Biochemist: The target is a tetratricopeptide repeat-containing protein from Eubacteriales: MLEQYLSRNNYEECIKSAIYNLKIDNLDKAMNYLHDALCQNGSSGEVHNLLGILYEKKGDLNLAAKHYRASSDLDPTLQASNINLERVTSYKYMYIEENIDYGEFKAIYKPCYKIVYDSLNIGRLKKNQK

The starting design is a 69-residue minibinder: SEFEAMNLVFEIEDALAELKRRNGPGPFKIIVTSEDGEELVLDFLLRPGDSAKLSKAQIQEVEAWLAQQ

How does it sit on the target?

Structural biologist: The prediction cannot place it with confidence. All structures and binding effects here are computed, not measured. Each variant is compared with the parent sequence, meaning the best design so far.

Biochemist: What does E11Q do in the binder's first helix?

Structural biologist: Predicted binding is far stronger, and this becomes the parent sequence. The binder now settles into place, with Q11 against target Y109, P111, Y113 and L125, hydrogen bonding to the backbone of target C112 and Y113. A neutral amide probably suits this enclosed site better than a charged carboxylate.

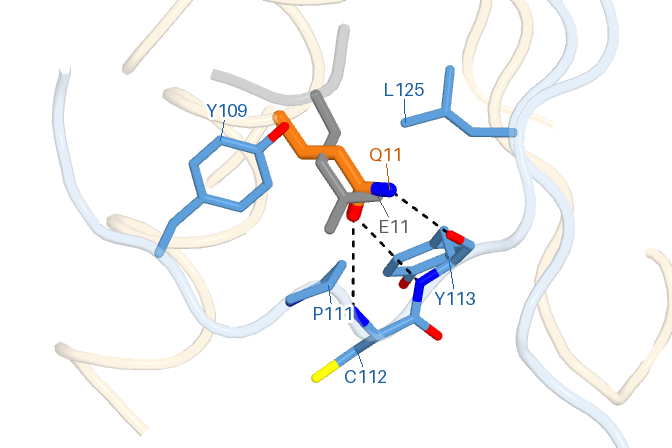
E11Q near target Y109, P111, C112, Y113 and L125, with the old side chain gray, the new orange and target residues blue. These views use one predicted model apiece and draw its polar contacts as dashes; the text counts only contacts that most of the models share.

Biochemist: And A5F with M6Q, in the same helix?

Structural biologist: The calculation strongly disfavors the pair. A5 grazes target Y20 and M6 rests against target K16, S17 and Y20, whereas neither new residue keeps a stable contact. Other contacts rearrange too, and this variant cannot separate the replacements.

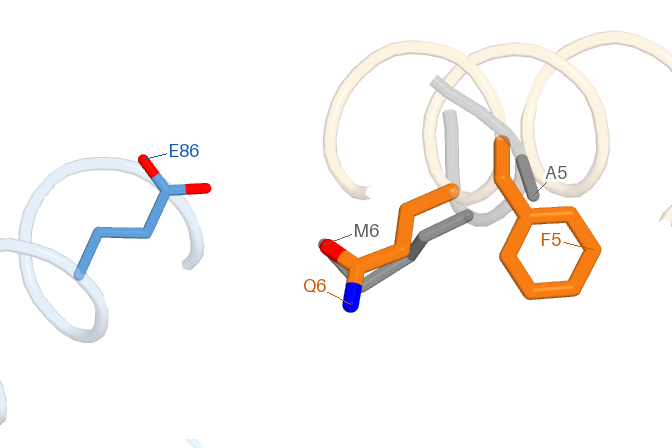
A5F and M6Q with target E86, the old binder superimposed on the new pose.

Biochemist: What about I59Q, in the second helix?

Structural biologist: Predicted affinity is much lower. I59 lies against target Y20, K23 and I24, but with glutamine the binder has no reliable placement. That patch seems to prefer a nonpolar partner.

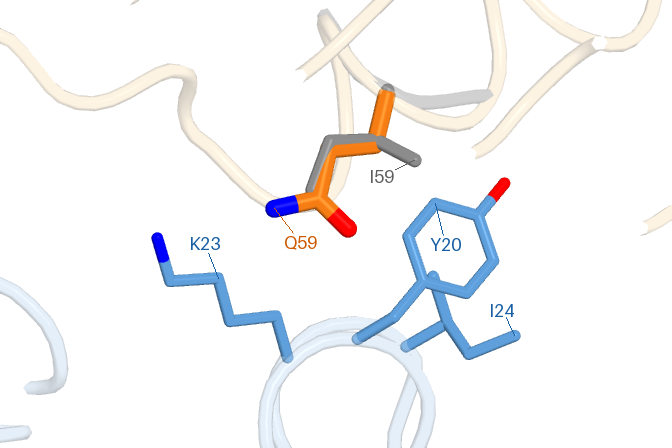
I59Q laid onto the earlier pose, beside target Y20, K23 and I24.

Biochemist: How does E13T fare, in the first helix?

Structural biologist: It is expected to reduce affinity sharply. Binder E13 forms a salt bridge with target K23, which short, neutral threonine cannot replace. That loss may be why the pose becomes uncertain.

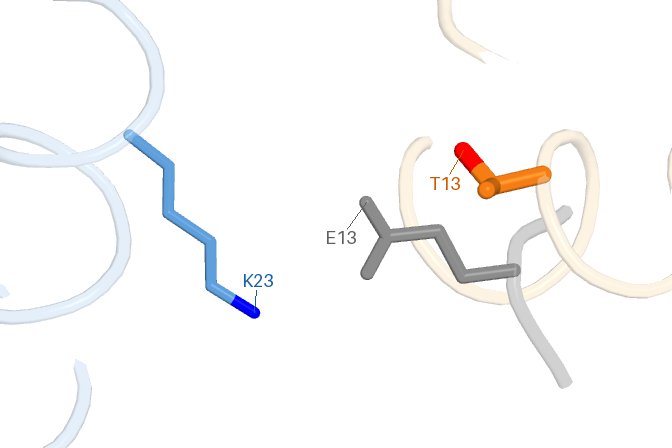
E13T beside target K23.

Biochemist: And L8I together with D14N?

Structural biologist: Predicted binding is far weaker. In the parent's first helix, L8 meets target Y113, while D14 touches and hydrogen bonds to target Y109. The variant cannot be placed reliably; altered branching, lost charge or both could be responsible.

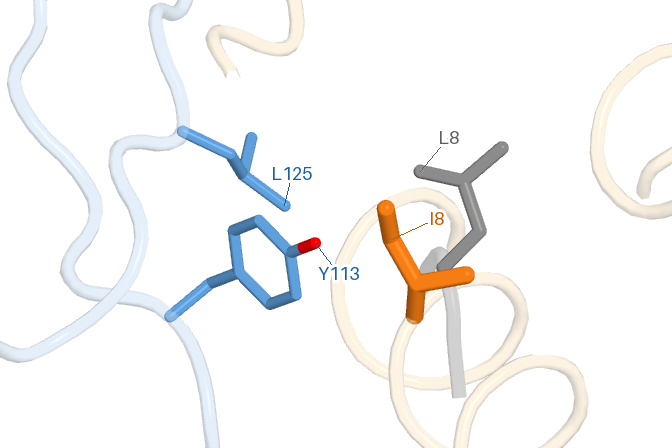
L8I beside target Y113 and L125.

Biochemist: What about V9F and I59F, one in each helix?

Structural biologist: They are heavily disfavored by the calculation. V9 and I59 both lean on target Y20, and with the phenylalanines no clear pose emerges. The rings may crowd that spot, though neither replacement is isolated.

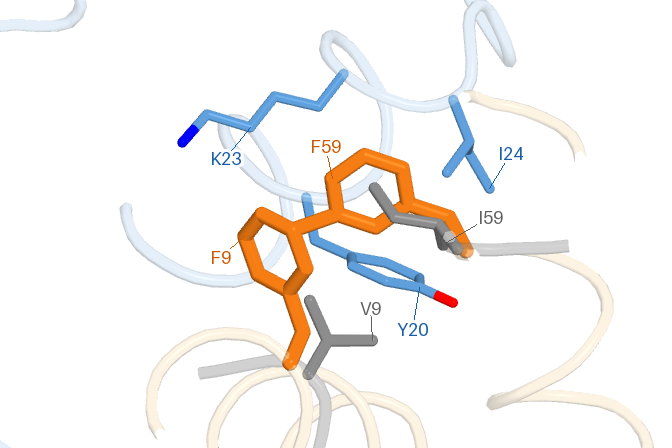
V9F and I59F near target Y20, K23 and I24.

Biochemist: What does A5F do alone?

Structural biologist: Predicted affinity is much lower, even with M6 intact. Alanine's light touch on target Y20 gives way to an unsettled pose, suggesting little room for a ring here.

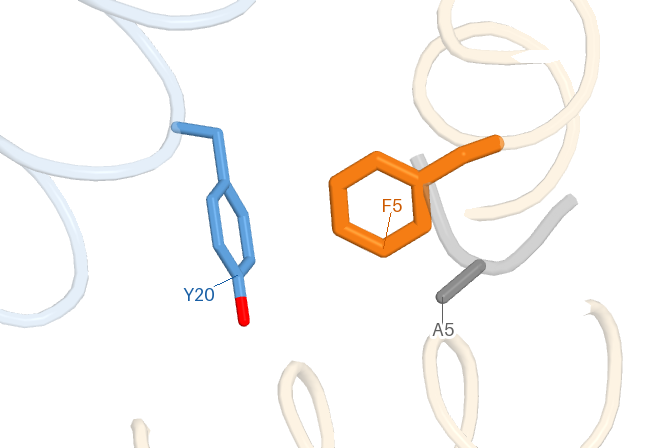
A5F beside target Y20.

Biochemist: And Q11I?

Structural biologist: It is expected to reduce affinity greatly. Glutamine reaches the backbone of target C112 and Y113, whereas isoleucine leaves the binder without a dependable pose. Its side chain cannot hydrogen bond, and its shorter, branched shape may fit poorly.

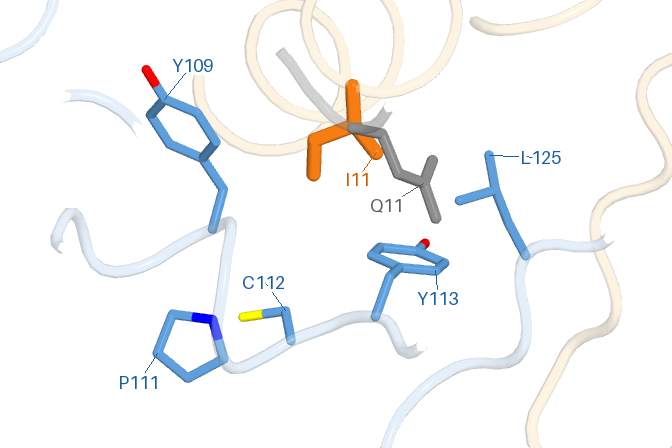
Q11I among target Y109, P111, C112, Y113 and L125.

Biochemist: What happens with K29F, in the binder's first strand?

Structural biologist: The calculation strongly disfavors it. K29 pairs backbone to backbone with target N121 and G123, and the variant's placement is uncertain. Phenylalanine could make those same bonds, so the contacts don't explain this.

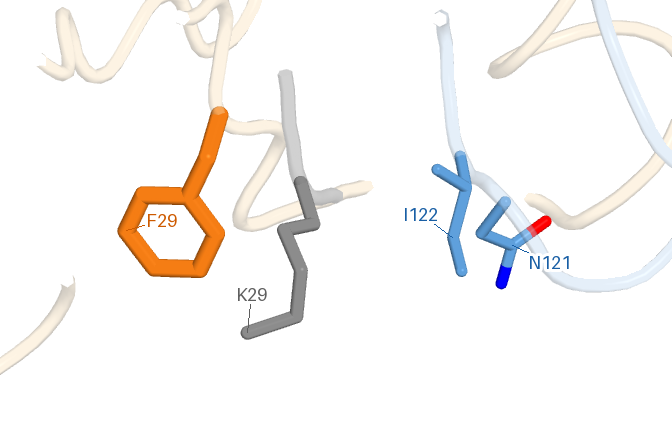
K29F laid onto the earlier pose, near target N121 and I122.

Biochemist: How about N7D, in the first helix?

Structural biologist: It is expected to enhance affinity and is carried forward. A hydrogen bond to target K16 becomes a salt bridge, contact with target Y109 remains, and binder I12 now meets target L125. Adding a complementary charge with little change in shape probably accounts for the gain.

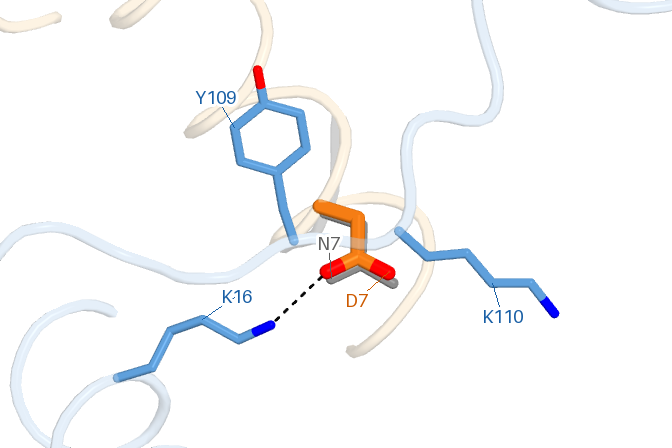
N7D near target K16, Y109 and K110.

Biochemist: And F3S with A17I, in that helix?

Structural biologist: Predicted affinity is higher, so both join the parent sequence. F3 only brushes target S17 and Y33, while S3 sits against target E13 and K16, hydrogen bonding to the lysine. Binder position 17 makes no lasting contact either way. Serine looks the likelier contributor, but it isn't isolated, and other contacts shift: binder E2 gains target S17 and Y20, while binder E4 loses its salt bridge to target K127.

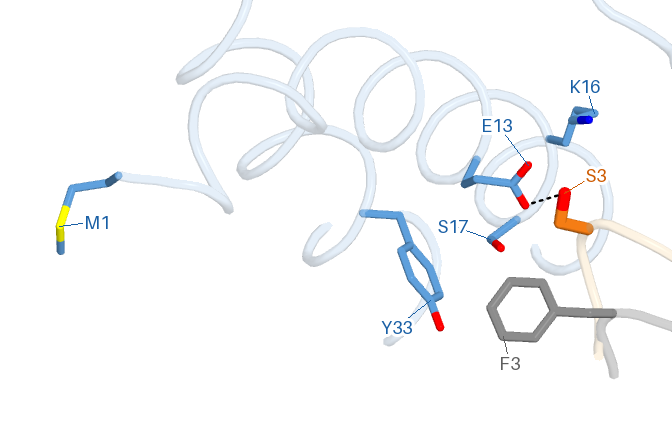
F3S near target E13, K16, S17 and Y33.

Biochemist: What about D7S with E18K?

Structural biologist: Predicted binding is much weaker. D7 pairs with target K16 and hydrogen bonds to the backbone of target K110, while E18, further along the helix, rests on target Y117. The variant has no settled pose. Losing the salt bridge is a plausible cause, though the charge reversal may also matter.

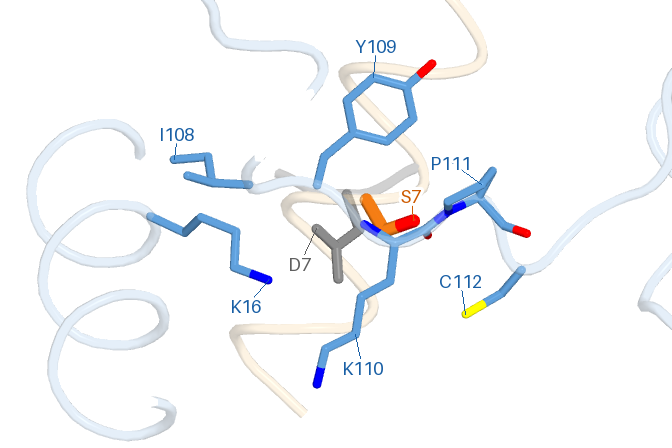
D7S laid onto the earlier pose, near target K16, Y109 and K110.

Biochemist: And P27A in the first strand, with L66E in the second helix?

Structural biologist: The calculation disfavors them. Proline's faint contact with target N121 becomes a backbone hydrogen bond, but position 66 loses its light touch on target Y113. Binder E2 and A5 also lose contacts, which may outweigh the new bond; neither replacement can be singled out.

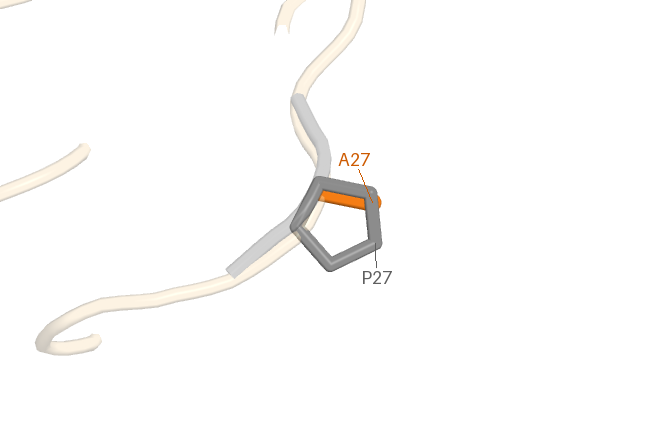
P27A, the old binder superimposed on the new pose, with no target residue near enough to draw.

Biochemist: What does L19V do?

Structural biologist: Predicted affinity is lower. Late in the first helix, L19 touches target Y117, N121 and I122. Valine keeps Y117 and N121 but seems too short to reach I122. The hydrogen bond from binder S3 to target K16 also disappears.

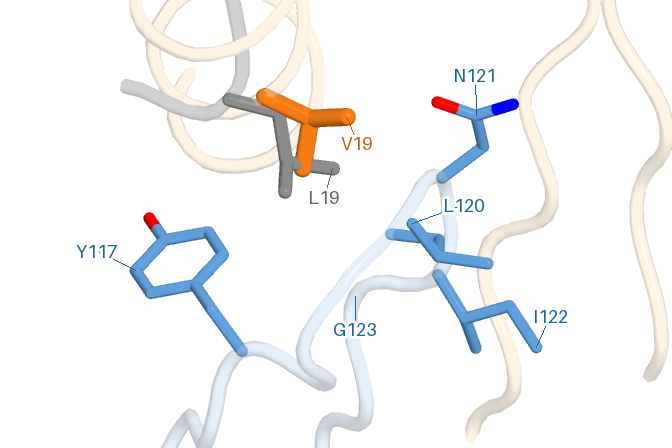
L19V near target Y117, N121 and I122.

Biochemist: How about Q11M with R22K, both in the first helix?

Structural biologist: Predicted binding is about the same, so the parent sequence stays. Methionine keeps target P111, Y113 and L125 without glutamine's backbone hydrogen bonds, and lysine loses arginine's contact with target Y117. Those bonds thus appear dispensable in this background, perhaps because methionine is also long, neutral and unbranched near the backbone.

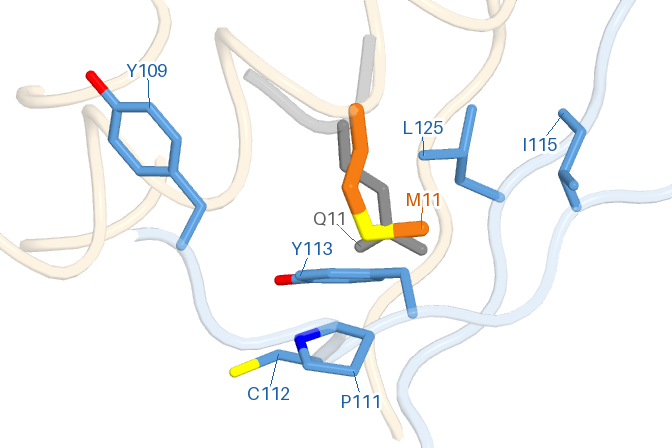
Q11M among target Y109, P111, C112, Y113, I115 and L125.

Biochemist: And E2P, at that helix's start?

Structural biologist: Predicted affinity is essentially unchanged, and E2 stays. Proline still meets target S17 and Y20 but gives up hydrogen bonds to target N21 and Y33 and a salt bridge to target K29. Those polar links may add little, and proline is often tolerated where a helix begins.

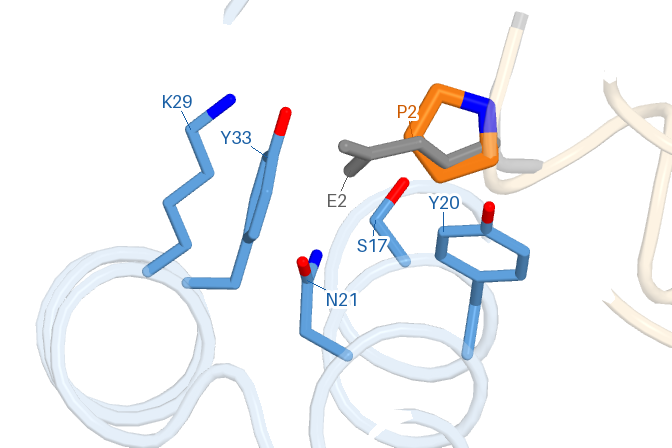
E2P near target S17, Y20, N21, K29 and Y33.

Biochemist: What about V32A with L66F?

Structural biologist: Together they are expected to reduce affinity. On the strand, V32 nestles against target Y113 and L125, whereas alanine only skims L125. F66, like leucine, hardly reaches target Y113. Lost nonpolar packing at 32 is the likelier cause, though it isn't isolated.

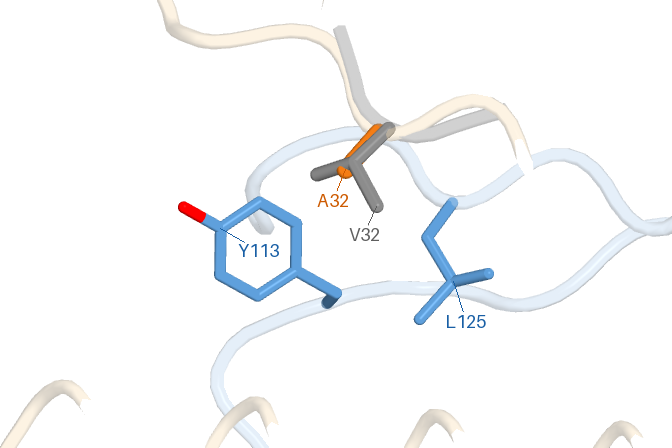
V32A beside target Y113 and L125.

Biochemist: And E2K?

Structural biologist: The calculation shows no real preference, so the parent sequence stands. Lysine retains contact with target S17 and Y20 while losing glutamate's polar links, suggesting that charge matters little here.

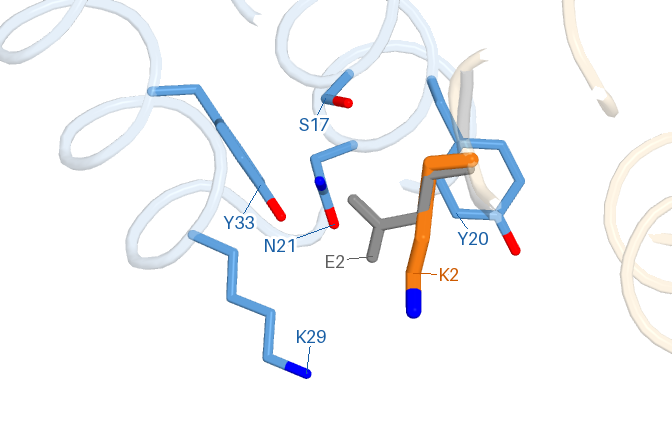
E2K near target S17, Y20, N21, K29 and Y33.

Biochemist: Which design comes out best overall?

Structural biologist: The one carrying F3S, N7D, E11Q and A17I, with a confidently modelled interface and far stronger predicted binding than the start: SESEAMDLVFQIEDALIELKRRNGPGPFKIIVTSEDGEELVLDFLLRPGDSAKLSKAQIQEVEAWLAQQ

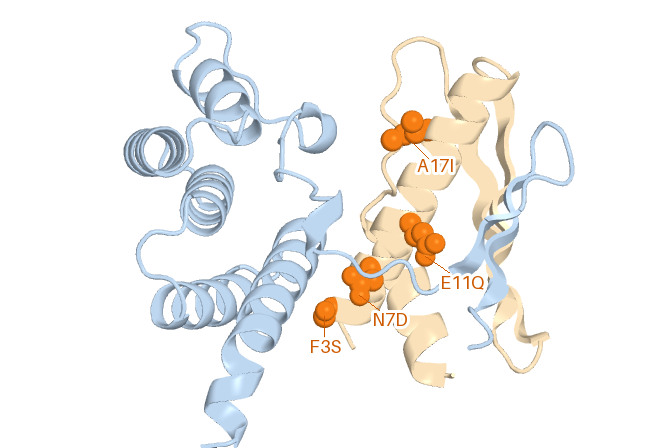
The final complex, with the target pale blue, the binder pale orange and side chains that differ from the start as orange spheres.

Biochemist: So what does this target want from a binder?

Structural biologist: The predictions favor a helix running from target K16 and Y20 past Y109 and Y113 to Y117, beside a strand whose residues 29, 31 and 33 pair with the target backbone from N121 to K127. At binder position 11 they favor a long, neutral side chain, glutamine or perhaps methionine, over glutamate or isoleucine. At 7 they favor aspartate facing target K16.

Nonpolar packing appears to need the right size: binder L19 reaching target I122, binder I59 on target Y20, and probably binder V32 against target Y113 and L125. Support for binder S3, M6, L8 and D14 comes only from paired replacements, while position 2 tolerates proline or either charge.

The calculations argue against phenylalanine at binder 5 or 29, or at 9 and 59 together, and against glutamine at 59 or valine at 19. They also disfavor threonine at 13, although in the final model binder E13 lacks its earlier salt bridge and lies near the like charge of target E104.